The target is a DUF4298 domain-containing protein from Streptococcus pluranimalium, possibly a single domain of it. Its site is largely helical, with acidic side chains set among tyrosines and aliphatic residues.

Target sequence: MITNADQNFQLLEDKYHDMKRLIESLSTSLKAFEDHYSDYLILRHFYGSEEWYQAIEQHDKAQLKADILSEDLLYDLIVEHNQLIERFLDLTAKMYKHL

Starting minibinder, 78 residues: MSYRERYEVRMEEMRKQVREILEKVIKILIDAAVRTGDREKFEELFLGMVRGAYANDSITRADADRFAERFLERLRAR

Modelled complex:
């Protein structure tokens, strides 16, 4: 017979394993992002540069499409990057209260 | 509307986003500076963030100056 205490410990065991998987997955993704952050900096500095303006004008005339030459897609990536910063700040502000 | 004009419209929206982020950063870094006692470290960090945002056209000169002044005032008050 499973007691209420045994059921509570099993729920905690499940939460532990779920949380462990989430922390490991987040750490792996964060490491990959950190390792490639210089690529983001290249893209950020390209957006709005003279090279970018010249390239989008040439592709519009030739009717060629590349995502980095879209006025919207590179802008959207930068907005998403900034949203990620905001999510990190909000989460960090919560987490450090429970050290 | 030209590409340059559309860029400026988009950047005005991004500047709103960045100001909201910097408002949160001020609160977090002031708390950290007070808790650790390492005020110079967090001042340098925040001012670096403001300078970086200005260099990227992500805030105006006026906002950069305003955020820098507000950080120093709040840190001094704590």
């Amino acid at each position: 017979m499973i007691t209420n205490a045994d059921q509570n410990f099993q729920l905690l065991e499940d939460k532990y394993h779920d949380m462990k998987r989430l922390i490991e997955s987040l750490s792996t993704s964060l490491k990959a992002f950190e390792d490639h952050y210089s690529d983001y900096l290249i893209l950020r500095h390209f957006y709005g540069s003279e090279e970018w303006y010249q390239a989008i004008e040439q592709h519009d005339k030739a009717q060629l499409k590349a995502d980095i030459l879209s006025e919207d897609l590179l802008y959207d990536l930068i907005v998403e990057h900034n949203q990620l910063i905001e999510r990190f700040l909000d989460l960090t502000a919560k987490m450090y209260k429970h050290l | 509307m030209s590409y340059r004009e559309r860029y400026e419209v988009r950047m005005e929206e991004m500047r709103k986003q960045v100001r909201e982020i910097l408002e949160k950063v001020i609160k977090i870094l002031i708390d950290a500076a007070v808790r650790t006692g390492d005020r110079e470290k967090f001042e340098e960090l925040f001012l670096g963030m403001v300078r970086g945002a200005y260099a990227n056209d992500s805030i105006t000169r006026a906002d950069a100056d305003r955020f820098a002044e507000r950080f120093l005032e709040r840190l001094r008050a704590r």

The binder meets the site mainly through helix 1, with further contacts from helix 2 and a loop. All structures and outcomes here are computed, and none is measured. Each mutant alters the binder and is compared with the template, the best design so far.

## Mutant 1

Given p.Ile28Val, the model expects about the same binding, and the template stays. Ile28 in helix 1 rests against target Leu89, while the shorter valine only grazes target Leu89 and Ala93. The extra carbon seems to matter little.

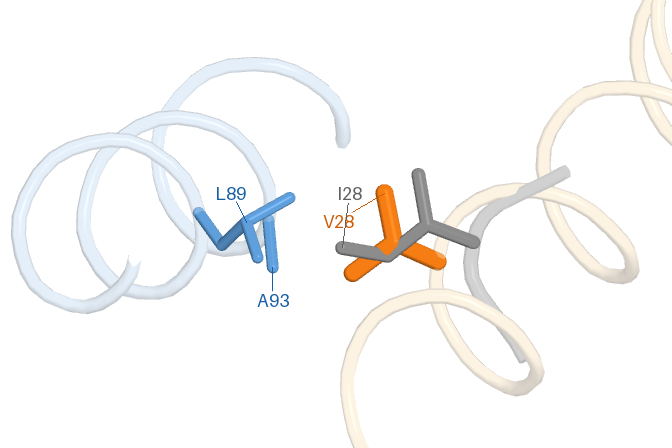
p.Ile28Val beside target Leu89 and Ala93, with the old side chain gray, the new one orange and target residues blue. Here and below, any dashes link polar atoms that lie close in one sampled model; the text goes by what most predictions agree on, which may be fewer bonds.

## Mutant 2

Note on p.Glu20Arg + p.Ala32Ile: predicted affinity improves, and both enter the template. In helix 1, Glu20 has no lasting target contact, whereas arginine forms a salt bridge with target Glu86. Neither residue at 32 engages steadily. Charge complementarity is the likelier explanation, though the pair leaves the credit unresolved.

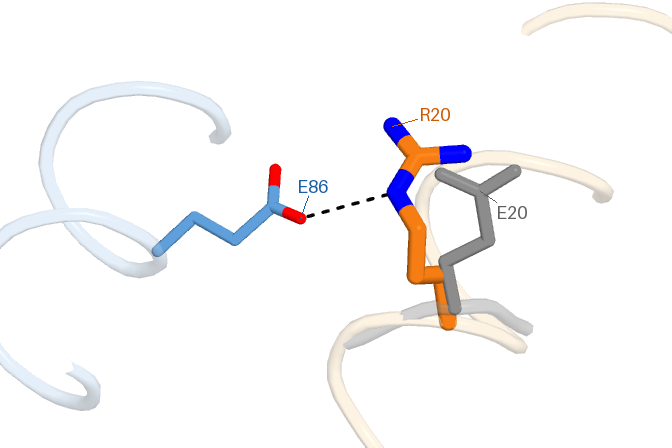
p.Glu20Arg with target Glu86.

## Mutant 3

With p.Tyr7Arg + p.Val18Pro, the binder is predicted to grip far worse. In the template's helix 1, Tyr7 lies against target Tyr47, Gly48 and Tyr53, and Val18 brushes target Asn82. The mutant cannot be placed reliably. Lost aromatic packing, a helix distorted by proline, or both could be responsible.

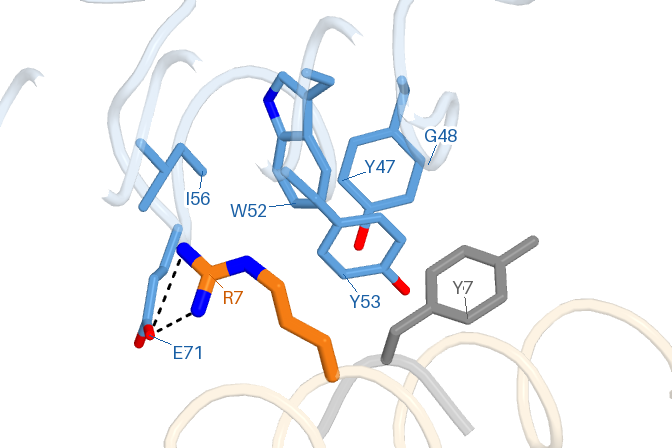
p.Tyr7Arg with target Tyr47, Gly48, Trp52 and Tyr53.

## Mutant 4

Given p.Arg4Ser, expected binding is diminished. Arg4, early in helix 1, pairs with target Glu50 and leans on target Tyr53. Serine keeps the tyrosine contact but has no charge, so the missing salt bridge probably explains the decline.

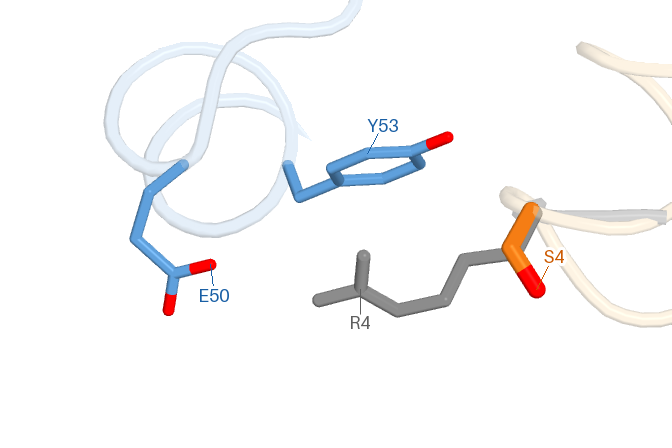
p.Arg4Ser with target Glu50 and Tyr53.

## Mutant 5

Note on p.Tyr7Trp: computed affinity weakens. Tryptophan retains the tyrosine's partners and adds target Trp52. However, binder Arg4 loses its bridge to target Glu50, and binder Met14 leaves target Tyr75 and Ile78. The larger ring may unseat the helix.

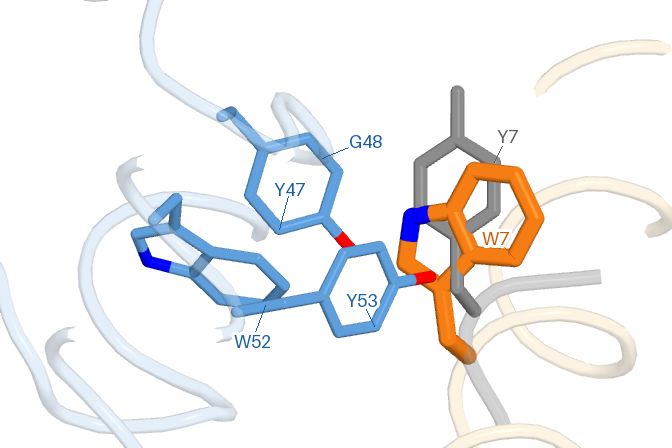
p.Tyr7Trp with target Tyr47, Gly48, Trp52 and Tyr53.

## Mutant 6

With p.Tyr3Glu + p.Arg20Glu, the modelled grip is far worse. Tyr3 in helix 1 normally nestles among target Tyr53, Ile56, Glu57 and Glu71 and hydrogen-bonds to target Asp60, while Arg20 pairs with target Glu86. No dependable bound arrangement emerges for the mutant. Both glutamates would face acids, making repulsion plausible.

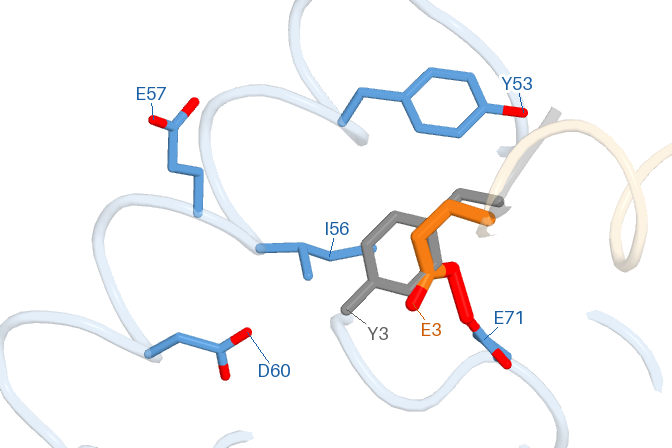
p.Tyr3Glu with target Tyr53, Ile56, Glu57, Asp60 and Glu71.

## Mutant 7

Given p.Gly48Gln, the model expects essentially unaltered binding, and glycine stays. Neither residue at this helix 2 position makes sustained contact with the target, which fits the outcome.

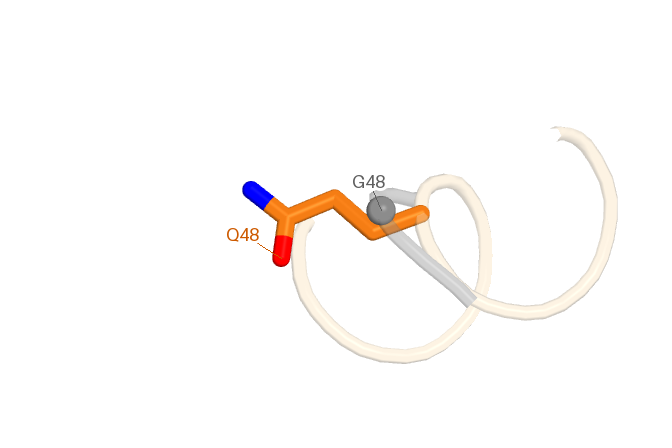
p.Gly48Gln, with no target residue near enough to draw.

## Mutant 8

Note on p.Tyr3His + p.Tyr7Val: predicted affinity falls. His3 hydrogen-bonds to target Glu71 in place of Asp60 and no longer reaches target Glu57. Val7 trades target Gly48 for Trp52. Binder Met14 and Asn56 also lose packing, suggesting that the smaller pair changes how the whole binder sits.

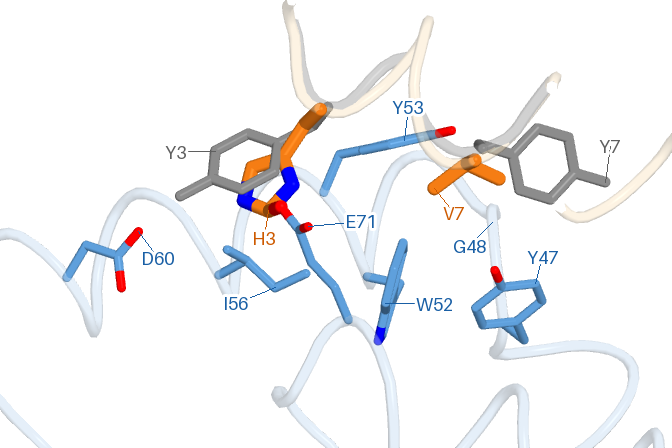
p.Tyr3His + p.Tyr7Val with target Tyr47, Trp52, Tyr53, Asp60 and Glu71.

## Mutant 9

With p.Asp31Gly, the binder is expected to hold about as well, and the template is unchanged. Asp31, late in helix 1, touches and hydrogen-bonds to target Tyr96, which glycine scarcely reaches. That bond appears dispensable.

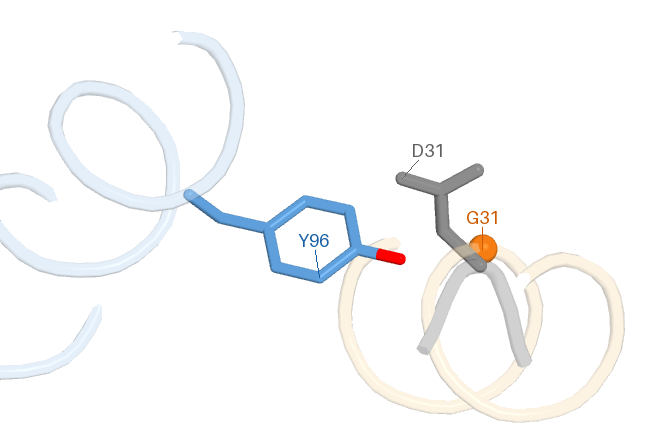
p.Asp31Gly with target Tyr96.

## Mutant 10

Given p.Asn56Asp, the model expects improved binding, and this becomes the template. The helix 2 residue keeps its backbone hydrogen bond to target Arg44, gives up packing against it, and gains a hydrogen bond to target His45. A carboxylate probably suits this basic corner better than a neutral amide.

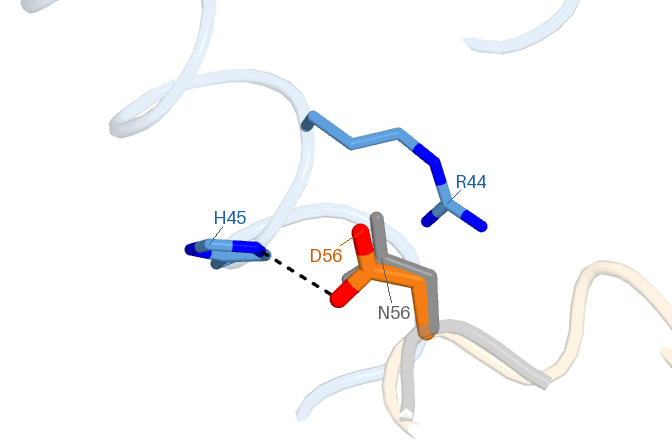
p.Asn56Asp with target Arg44 and His45.

## Mutant 11

Note on p.Arg4Ile + p.Asp56Trp: computed affinity drops sharply. Ile4 still meets target Tyr53 but cannot pair with target Glu50. Trp56 keeps the backbone bond to target Arg44 but replaces the hydrogen bond to target His45 with packing. Binder Arg20 and Ile21 also lose contacts with target Glu86. Nonpolar bulk seems a poor substitute for charge at one or both positions.

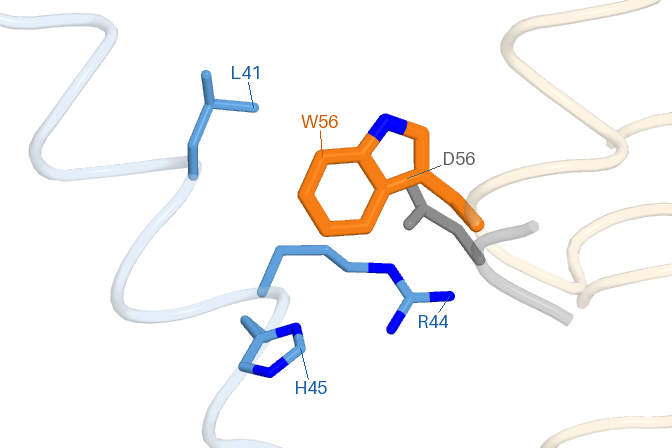
p.Asp56Trp with target Leu41, Arg44 and His45.

## Mutant 12

With p.Arg6Leu + p.Lys24Val, the predicted grip is far weaker. Both helix 1 positions lose salt bridges: Leu6 merely touches target Glu71, and Val24 meets target Leu89 instead of Glu86 and Asp90. Binder Arg10 loses its bridge to target Glu71 too. The new packing apparently cannot repay these losses.

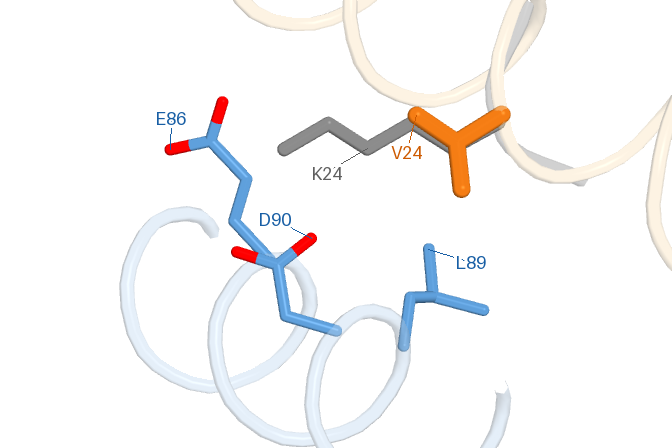
p.Lys24Val with target Glu86, Leu89 and Asp90.

## Mutant 13

Given p.Arg6Lys, expected binding is diminished. Lysine keeps the bridge to target Glu71, packs against it and adds a bridge to target Asp72, while binder Arg10 stops packing against that glutamate. These contacts do not readily explain the decline.

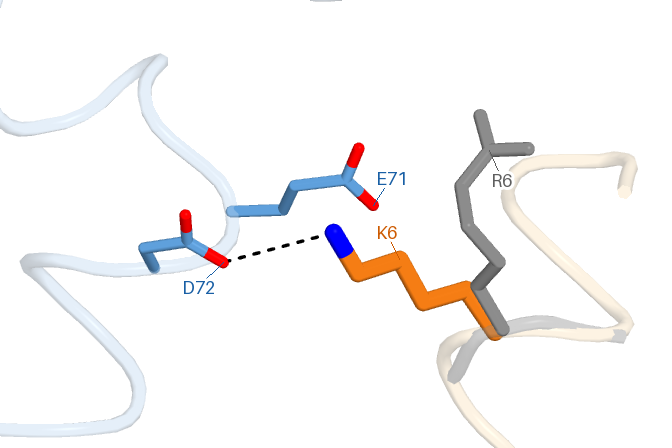
p.Arg6Lys with target Glu71 and Asp72.

## Mutant 14

Note on p.Tyr3His + p.Tyr7Met: modelled affinity weakens greatly. His3 hydrogen-bonds to target Asp60 and Glu71 but loses target Glu57, and Met7 keeps the tyrosine's partners. Binder Arg10 loses its bridge to target Glu71 and its backbone bond to target Tyr75. One or both tyrosines may help position their neighbours.

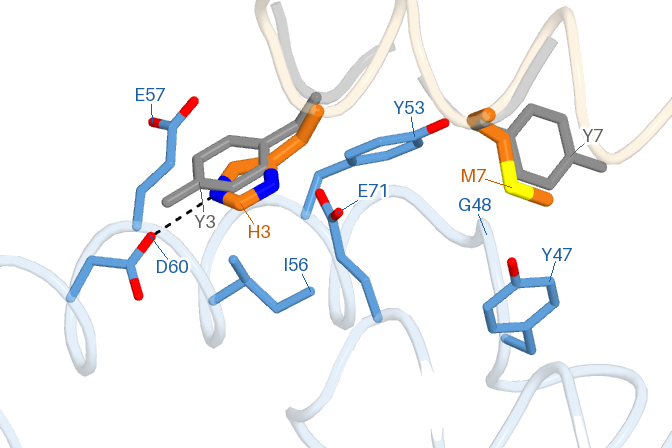
p.Tyr3His + p.Tyr7Met with target Tyr47, Tyr53, Asp60 and Glu71.

## Mutant 15

With p.Glu13Pro + p.Val25Ala, the binder is predicted to grip better, and both are carried forward. Local contacts in helix 1 do not explain this: position 13 still skims target Tyr75, and position 25 still meets target Leu89. Elsewhere, binder Lys24 gains packing with target Glu86 and Asp90, as does binder Asp56 with target Arg44, while binder Asp31 loses its hydrogen bond. Proline usually strains a helix, but this pair may subtly reseat it.

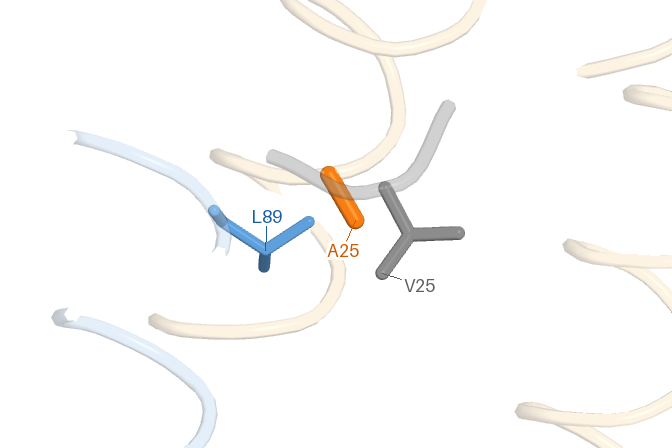
p.Val25Ala with target Leu89.

## Mutant 16

Given p.Tyr7Leu + p.Pro13Asp, the model expects much poorer binding. Leu7 exchanges target Tyr47 and Gly48 for Trp52, while Asp13 remains marginal to target Tyr75. Binder Met11 picks up target Tyr47, but binder Tyr3 and Arg10 lose hydrogen bonds to target Asp60 and Tyr75, respectively. Either mutation could be shifting the helix.

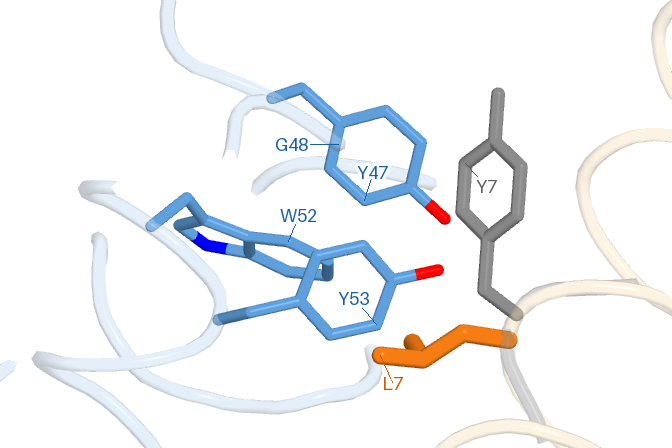
p.Tyr7Leu with target Tyr47, Gly48, Trp52 and Tyr53.

## Mutant 17

Note on p.Val18Asn + p.Arg35Val: predicted affinity falls steeply. Asn18 gains a hydrogen bond to target Asn82, Val35 retains contact with target Tyr96, and binder Asp56 loses packing with target Arg44. The contacts hardly account for so large a drop. Both new residues favor helices less than those they replace, which might destabilize helix 1.

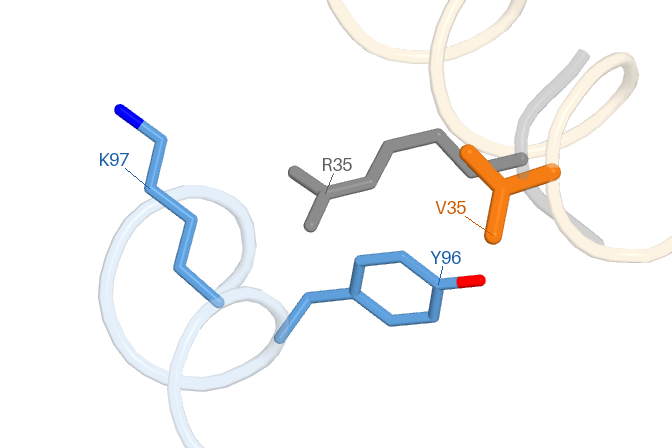
p.Arg35Val with target Tyr96 and Lys97.

## The best design

Mutant 15 ranks highest, with predicted binding far better than the start. It carries p.Glu13Pro + p.Glu20Arg + p.Val25Ala + p.Ala32Ile + p.Asn56Asp, and its interface is modelled with confidence.

Final sequence: MSYRERYEVRMEPMRKQVRRILEKAIKILIDIAVRTGDREKFEELFLGMVRGAYADDSITRADADRFAERFLERLRAR

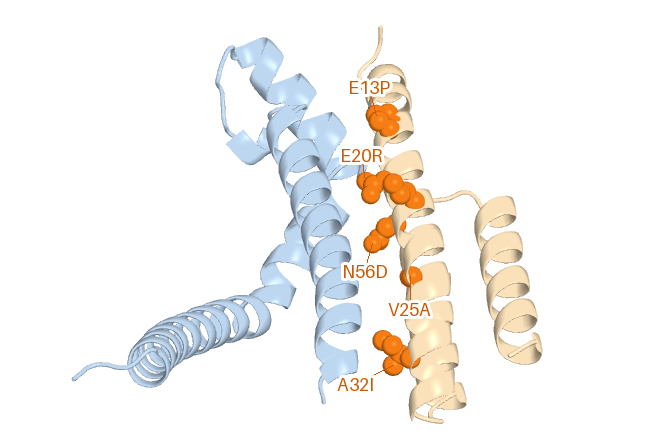
The final complex, with the target pale blue, the binder pale orange and side chains that differ from the start as orange spheres.

## What this target wants

The predictions favor tyrosines at binder positions 3 and 7, both against target Tyr53. They also favor positive charges along helix 1: Arg4 for target Glu50, Arg6 and Arg10 around target Glu71, and Arg20 and Lys24 around target Glu86. At target Arg44 and His45 the preference reverses, and binder Asp56 is favored. Single mutations support the choices at 4, 6, 7 and 56; the rest depend on paired mutations or contacts alone.

Binder Met14, Gln17 and Ile21 line the middle of the interface but are never varied. Further along, binder Ala25 and Ile28 cover target Leu89, and binder Ile32, Arg35 and Thr36 meet target Tyr96. Pro13 and Ala25 are supported only as a pair.

The predictions argue against replacing Tyr7, stripping the salt bridges, swapping Arg6 for lysine, or pointing acids at the target's acidic patches. An added contact does not by itself mean better predicted binding, particularly when others along the helix give way.